# Editing an antibody Fv against a cyanobacterial ferredoxin

The starting design is an antibody Fv that sits across strands and neighbouring loops of a 2Fe-2S ferredoxin from Cyanophyceae.

Target: MQSNSGIKVLICCNRTCRKSGSSRIFEIFKTNPIPEVEVIKVGCLGECGNGPMVLILPEEIWYWQVQPDEVSMIIQKHLRGHSPIKTMLYPKFHHN

Starting design: VH: QVQLVQSGAEVKKPGSSVKVSCKASGGSFNGRLSHWVRQAPGQGLEYLGYILPRFNVANYNEKFKGRVTITADKSTSTAYMELSSLRSEDTAVYYCARNAPTLGRGLMAYWGQGTMVTVSS VL: DVVMTQSPLSLPVTLGQPASISCRSSQSRLSSNSDEYLYWFQQRPGQSPRRLIYKVSYRDSGVPDRFSGSGSGTDFTLKISRVEAEDVGVYYCMQLGRSSTTFGQGTKLEIK

The two are predicted to dock like this:
Amino acid sequence: MQSNSGIKVLICCNRTCRKSGSSRIFEIFKTNPIPEVEVIKVGCLGECGNGPMVLILPEEIWYWQVQPDEVSMIIQKHLRGHSPIKTMLYPKFHHN
Amino acid sequence: QVQLVQSGAEVKKPGSSVKVSCKASGGSFNGRLSHWVRQAPGQGLEYLGYILPRFNVANYNEKFKGRVTITADKSTSTAYMELSSLRSEDTAVYYCARNAPTLGRGLMAYWGQGTMVTVSS
Amino acid sequence: DVVMTQSPLSLPVTLGQPASISCRSSQSRLSSNSDEYLYWFQQRPGQSPRRLIYKVSYRDSGVPDRFSGSGSGTDFTLKISRVEAEDVGVYYCMQLGRSSTTFGQGTKLEIK
């Protein structure tokens, strides 16, 4: 049973996403804890060919092709600053 | 196209539990949030929590933590909300709602018909 | 937790006249590039809620263009340019926040 409050960051750690660096992405999130944010490793999000995938709940913001050096931007702008990074949004699920 | 059909009205005694179901048709069930909201008679809307069925990731309003459980059955495309230790103030219409299939327009776009739960001695 | 405060709570309006409903959050949601997670719902008598506006200002499909949403930071407004009989009901704002999801108290719109 998951936490009762806050933001959940789901990181795809399926095989394809791991080959593209999602384990490193998870580690960066874990070493930069944010109040009221829970980081969760999950299996296939259904989009692993377009990974590494990061899903942020409850907003349902999908980031795709996330590289380890981009994680700090997600942390600072989105998770601390409340401003999703539009250039990183997964276009299949996010329309302008 | 998304339709949400909830289980029927319930009359419950204080101290018991209730489990309300919400069957979804149309759109993806597993990959989109299902939400629960209630409305006491003559009162406003009150958020209870959500579930993402694919991973059984749930989150609850802190007010109801410990009494509310939200689950999903992926094989039947059905979300459930269970509220335990019922009191008279839990008398309300309970709604399910789902995010739209298109995420940019997503939050709580579709609503069920509501389930009246009456708690009385 | 974020508290959403609506005003007025009761809004009698003459048919054909404009209506304006205010929603204020206890915490700012503004950032330099933010998508504002503020939504408006309508509940007609005896019906389930219906989403009208998502992300501050975007009308849902099938919502008449006499409905508009605006605002930023802590202050948000729903406007109806010309009230019609079918607009009777209760209007709720809702915020999707980092620690909570909360509704305003509701504004009951009536034809006087």

Binder residues carry H: (heavy) or L: (light), target residues have no prefix, and numbering is sequential along each chain. All structures and binding outcomes are computed, with no experiment behind them.

H:Leu33, H:Tyr50 and H:Leu52 gather around Leu57, while H:Asn99 hydrogen-bonds to Glu60. H:Phe55 covers Leu10 and Val42 through Leu45, and H:Leu103 meets Glu60, Trp62 and Phe93. The light chain's contacts include Pro58, Glu59 and His82. This design is the first reference, meaning the best so far, on which each trial builds.

## Trial 1: H:V57H + L:L96F

Does this pair bring about stronger predicted binding than the reference's?

Result: No, predicted binding weakens sharply. H:Val57 originally rests against Lys8, and L:Leu96 against Pro58 and Glu59. With rings at both positions, the Fv cannot be placed reliably. Crowding is plausible, but neither edit is isolated.

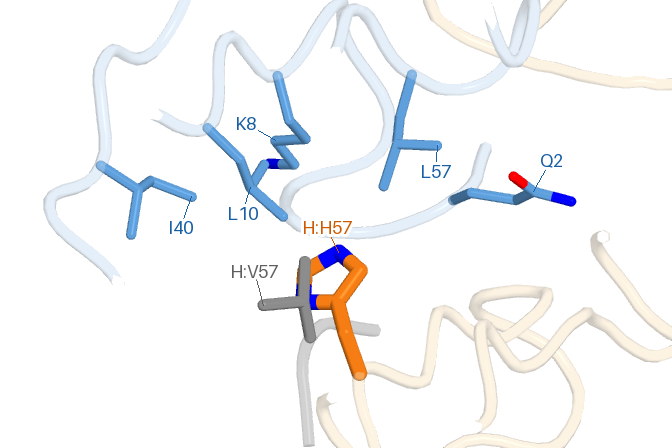
H:V57H near Lys8 and Leu10, with the old side chain gray, the new one orange and target residues blue. The close-ups each come from a single predicted structure, whose polar contacts are dashed; the text goes by what most predictions agree on, which may be fewer bonds.

## Trial 2: H:Y50H + H:N59H

Is this variant predicted to be a stronger binder?

Result: No, a far weaker one. In the reference, H:Tyr50 covers Leu57 and Pro58, while H:Asn59 touches Lys8 and hydrogen-bonds to the Ser5 backbone. The variant has no dependable docking. Histidine may cover the nonpolar patch poorly, or misalign the backbone bond.

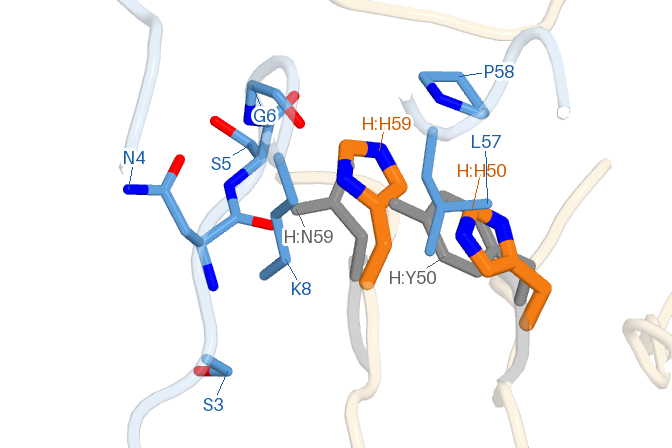
H:Y50H and H:N59H with Ser5, Lys8, Leu57 and Pro58.

## Trial 3: H:L33I

Gain, loss or no change in predicted binding from H:L33I?

Result: A large loss. H:Leu33, in CDR-H1, fits against Leu57, Pro58 and Glu60, and its backbone hydrogen-bonds to Glu60. Isoleucine leaves the complex uncertain. It is similarly hydrophobic but branches nearer the backbone, suggesting that shape matters here.

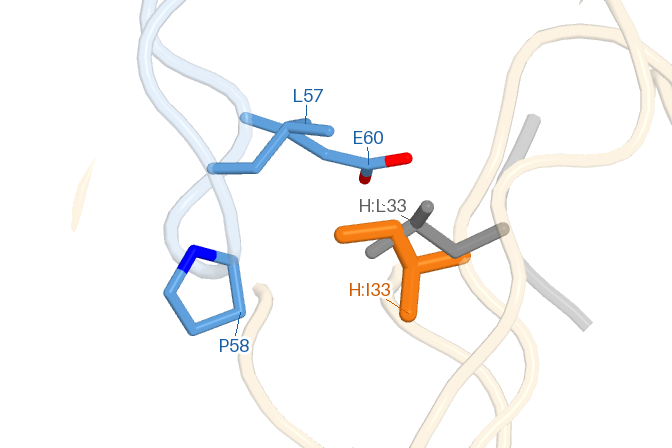
H:L33I beside Leu57, Pro58 and Glu60.

## Trial 4: H:Y50F + H:L52V + H:R54T

Assume these CDR-H2 edits are introduced. Is binding predicted to drop?

Result: Yes, steeply. H:Tyr50 and H:Leu52 share Leu57 in the reference, and H:Arg54 hydrogen-bonds to the Leu45 backbone. No convincing complex emerges afterwards. Removing a hydroxyl and shortening two side chains may loosen the loop's fit, though their separate effects are unknown.

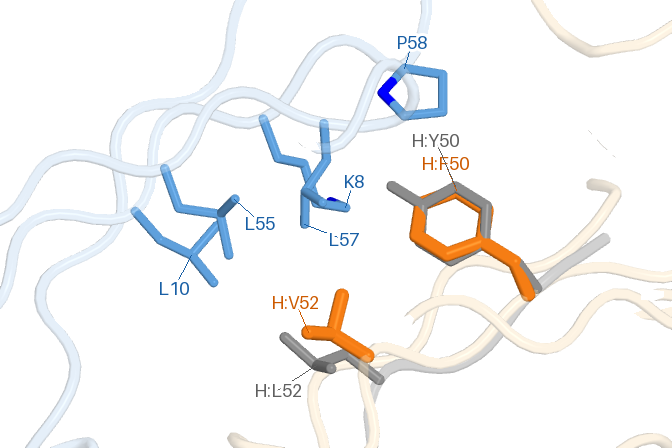
H:Y50F and H:L52V near Leu55, Leu57 and Pro58.

## Trial 5: H:R32K + H:V57T + L:D35N

Do these edits leave the target bound more firmly in the model?

Result: No, it is modelled as far less firmly bound. H:Arg32 only grazes Glu60 and Phe93 beforehand, as L:Asp35 does Lys86, while H:Val57 leans on Lys8. The variant's placement is unreliable. Threonine's hydroxyl might disturb that nonpolar contact, but the cause is unresolved.

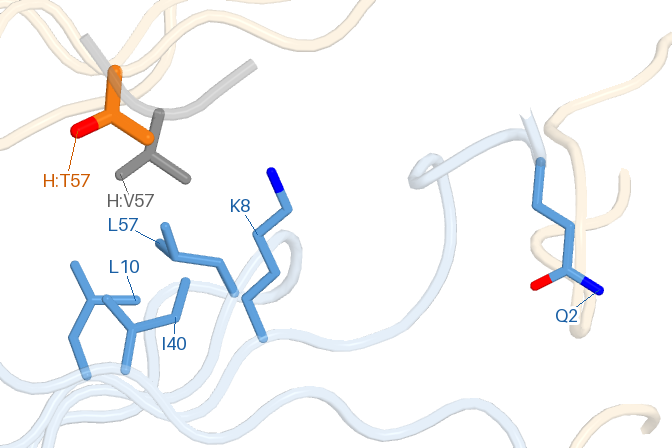
H:V57T beside Lys8 and Leu10.

## Trial 6: H:F55H + H:L103V + L:Y37K

Do these edits bring about stronger computed binding?

Result: No; computed binding roughly matches the reference, which stays. H:His55 gives up Leu10 but hydrogen-bonds to the Cys44 backbone. H:Val103 trades Trp62 for His94 and a backbone-to-backbone hydrogen bond with Phe93. L:Lys37 adds a salt bridge to tyrosine's contact with Glu59. Losses, including H:Leu33's contact with Pro58, may offset the new polar bonds.

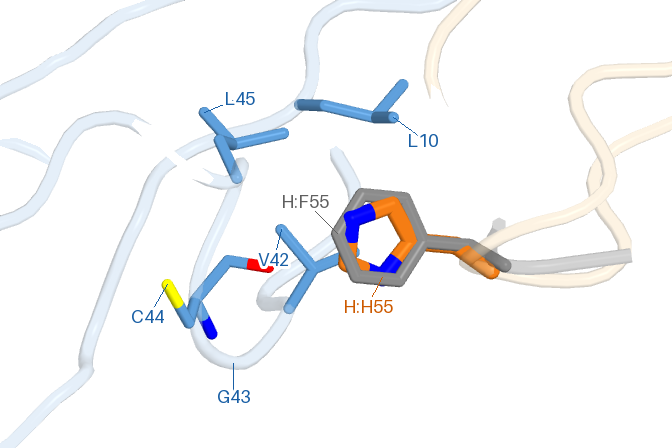
H:F55H with Leu10, Val42, Cys44 and Leu45.

## Trial 7: H:N56G + L:Y37F + L:L96V

Is this variant expected to be a stronger binder?

Result: No, it is expected to bind about as well, and is not kept. L:Phe37 retains Glu59 and adds Pro84, whereas the shorter L:Val96 retains Pro58 and loses Glu59, perhaps an even exchange. Neither H:Asn56 nor its replacement steadily touches the target.

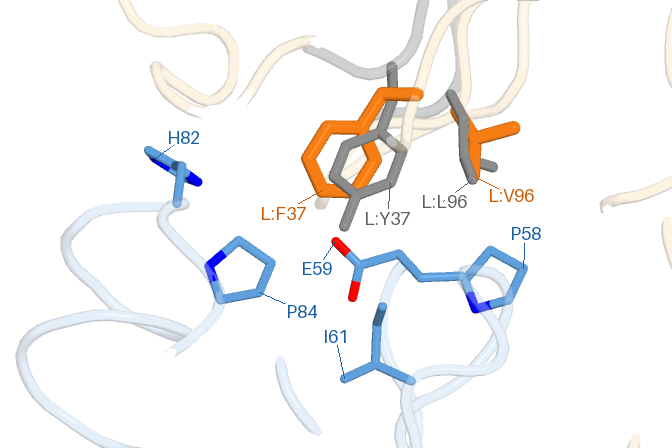
L:Y37F and L:L96V near Pro58, Glu59 and Pro84.

## Trial 8: H:L52R + H:L103I + L:Y37R

Predicted gain, loss or no change from this combination?

Result: A large loss. Arginines replace H:Leu52, on Leu57, and L:Tyr37, on Glu59, while isoleucine reshapes the side chain facing Trp62 and Phe93. No trustworthy arrangement results. A long, charged residue against nonpolar Leu57 is a plausible but unproven cause.

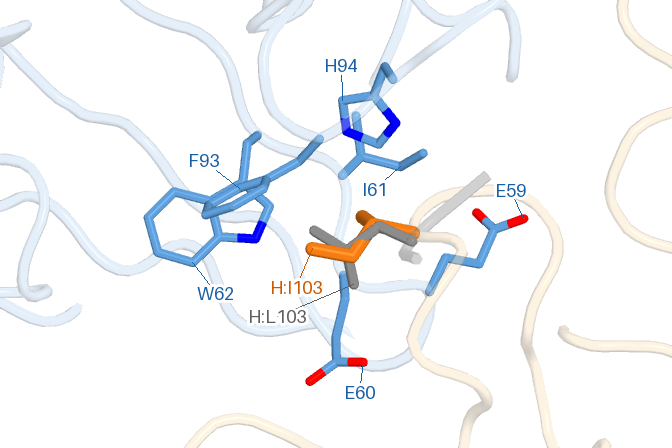
H:L103I among Glu60, Trp62 and Phe93.

## Trial 9: H:R32I + L:D35W

Suppose both edits are made. Is binding predicted to drop?

Result: No, it is predicted to stay about level, so the reference stands. Where L:Asp35 merely brushes Lys86, tryptophan lies against nonpolar Ile61, Pro84 and Leu89. H:Ile32 keeps arginine's faint contact with Glu60 but not Phe93. The contacts do not explain why the added packing brings no advantage.

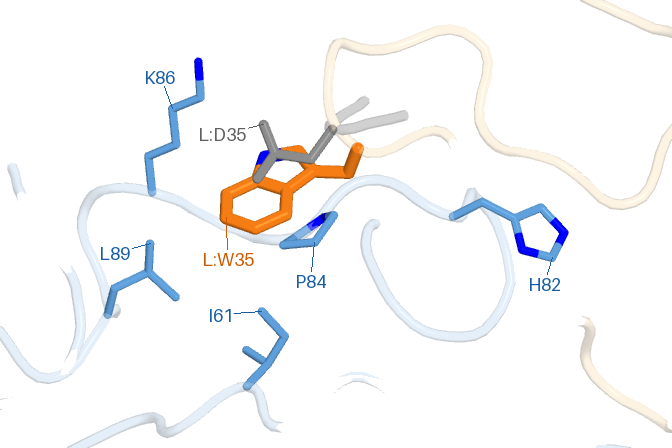
L:D35W with Ile61, Pro84, Lys86 and Leu89.

## Trial 10: H:R54I + H:L103A

Is the target predicted to be held more firmly with this pair?

Result: Yes, more firmly, and both edits enter the reference. H:Ile54 forfeits arginine's bond to the Leu45 backbone and only skims Cys44. In CDR-H3, H:Ala103 leaves Glu60 and Trp62, settles against Phe93 and His94, and hydrogen-bonds backbone to backbone with Phe93. A smaller side chain may let the main chains approach, although either edit could supply the gain.

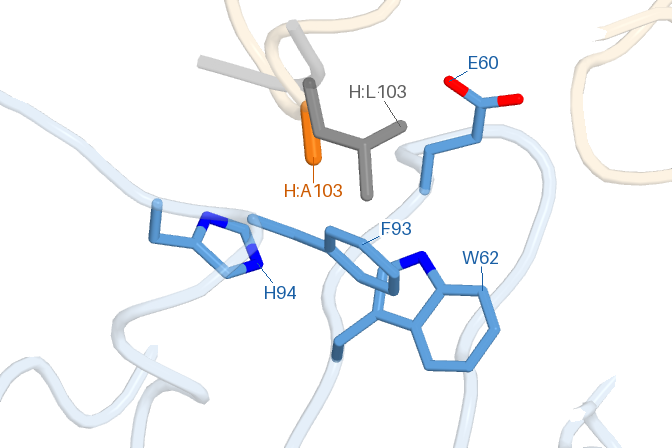
H:L103A near Glu60, Trp62, Phe93 and His94.

## Trial 11: H:Y50E + L:S32W + L:N33D

Do these edits strengthen predicted binding over the new reference?

Result: No, predicted binding weakens greatly. Beforehand, L:Ser32 has no stable contact and L:Asn33 scarcely reaches Ser83, whereas H:Tyr50 covers Leu57 and Pro58. The variant cannot be docked with confidence. Putting a carboxylate on that nonpolar patch is a likely cost, though the CDR-L1 edits may contribute.

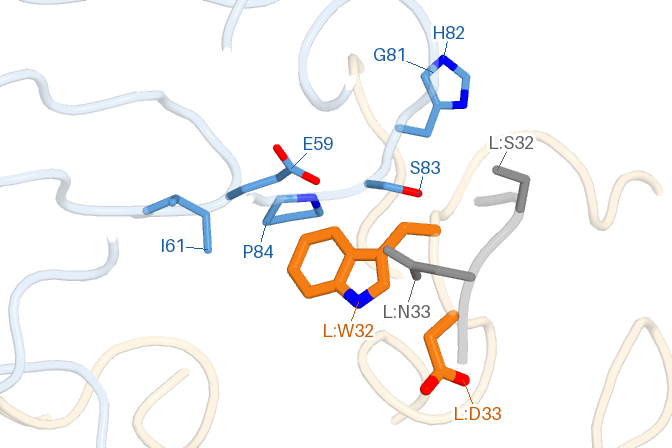
L:S32W and L:N33D near His82, Ser83 and Pro84.

## Trial 12: H:L33I + H:A103K

Is this variant modelled as a stronger binder?

Result: No, as a much weaker one. H:Lys103 touches His94 but loses alanine's packing and backbone bond with Phe93. H:Ile33 preserves leucine's contacts here, and H:Arg32 gains a salt bridge to Glu60. Losing Phe93 may matter, but H:L33I is damaging alone in trial 3, so lysine cannot be singled out.

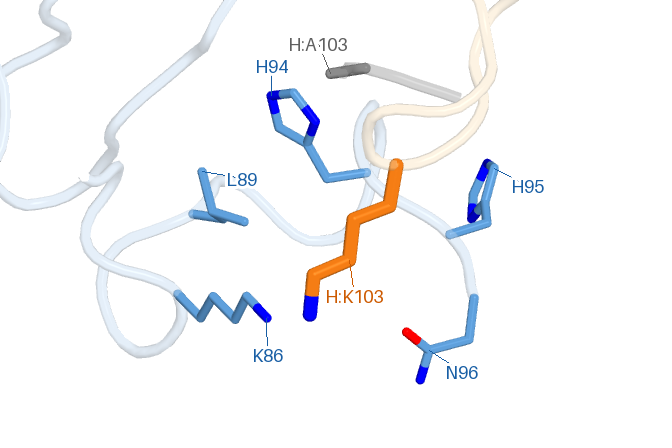
H:A103K near His94, His95 and Asn96, with the old binder laid onto the new pose.

## Trial 13: H:F55V

Gain, loss or no change in computed binding from H:F55V?

Result: A large gain, and the edit joins the reference. Valine keeps Val42 and Leu45 while giving up the ring's contacts with Leu10, Gly43 and Cys44. H:Val57 now reaches Leu10 and H:Arg32 rests on Phe93, although H:Leu33's packing against Glu60 and H:Asn59's bond to Ser5 disappear. A compact hydrophobic residue may let CDR-H2 seat better.

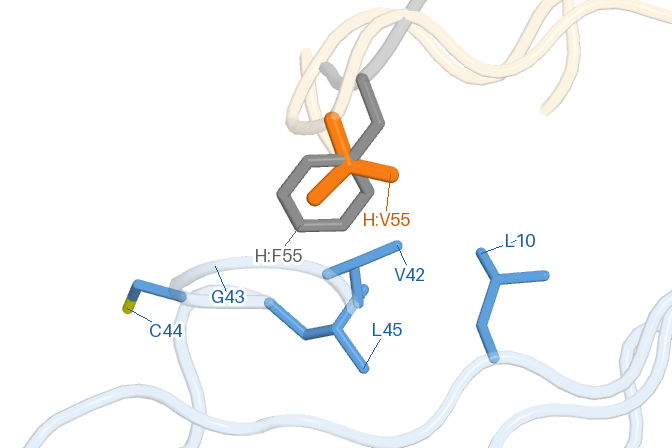
H:F55V with Leu10, Val42 and Leu45.

## Trial 14: H:G31Y

Assume H:G31Y is introduced. Is binding predicted to drop?

Result: No, it is predicted to hold roughly level, and glycine stays. H:Gly31 hardly reaches Glu60 and Trp62, whereas tyrosine contacts Gly46, Trp62 and Phe93 and hydrogen-bonds to Glu47. L:Arg98 also gains a backbone bond with Ile7. These additions leave the flat outcome unexplained.

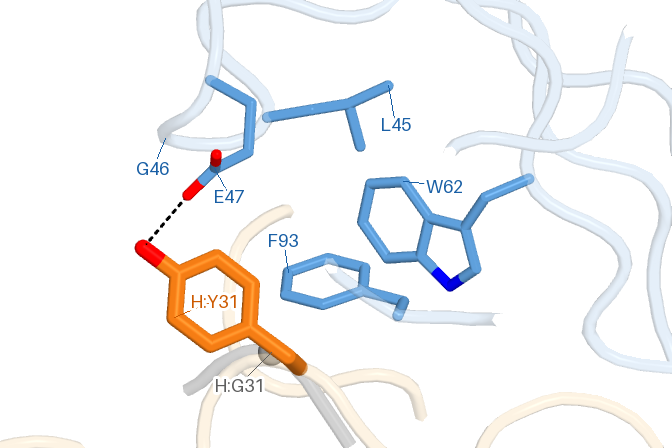
H:G31Y among Gly46, Glu47, Trp62 and Phe93.

## Trial 15: H:G31T + H:T102N + L:S99T

Are these edits expected to leave the target bound more firmly?

Result: Yes, more firmly, and all are kept. Glancing contacts give way to closer ones: H:Thr31 meets Trp62, L:Thr99 meets Glu36, and H:Asn102 lies against His95 and hydrogen-bonds to its backbone. H:Ala103 adds a backbone bond to His94. Modest polar side chains may suit these edges, but no edit earns individual credit.

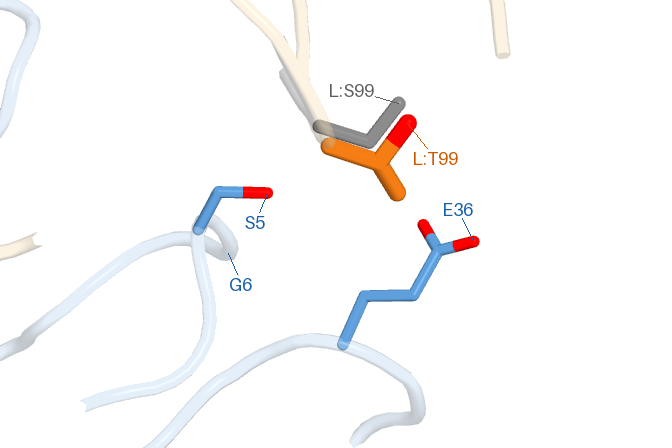
L:S99T beside Ser5, Gly6 and Glu36.

## The resulting design

The best design carries H:G31T + H:R54I + H:F55V + H:T102N + H:L103A + L:S99T. Its interface is modelled confidently, and its predicted binding is far better than the starting design's.

Final design: VH: QVQLVQSGAEVKKPGSSVKVSCKASGGSFNTRLSHWVRQAPGQGLEYLGYILPIVNVANYNEKFKGRVTITADKSTSTAYMELSSLRSEDTAVYYCARNAPNAGRGLMAYWGQGTMVTVSS VL: DVVMTQSPLSLPVTLGQPASISCRSSQSRLSSNSDEYLYWFQQRPGQSPRRLIYKVSYRDSGVPDRFSGSGSGTDFTLKISRVEAEDVGVYYCMQLGRTSTTFGQGTKLEIK

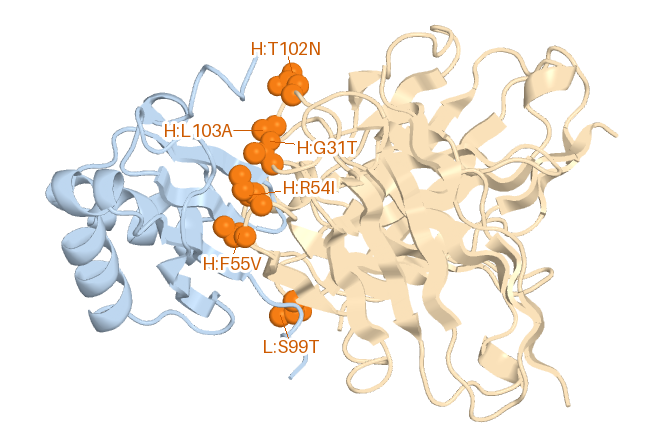
The whole final complex, with the target pale blue, the binder pale orange and side chains that differ from the start as orange spheres.

## What this target wants from a binder

The predictions favor nonpolar cover for Leu57 and Pro58, supplied by H:Leu33, H:Tyr50, H:Leu52 and L:Leu96. Polar partners complete the fit: H:Asn99 for Glu60, L:Tyr37 for Glu59, and L:Arg98 for Glu36, His82 and the Leu79 backbone.

The clearest preference is for compact H:Val55 against Val42 and Leu45, with H:Val57 covering Lys8 and Leu10. Combined edits also support H:Ile54, small H:Ala103 and polar H:Asn102 along Phe93 to His95, and H:Thr31 and L:Thr99 at the edges.

The predictions disfavor isoleucine in place of H:Leu33. Replacing H:Tyr50, H:Leu52 or H:Val57, or putting lysine in place of H:Ala103, also looks risky, though that evidence comes only from combinations. Large aromatic additions at the rim make contacts without a clear predicted benefit, so fit appears to matter more than bulk.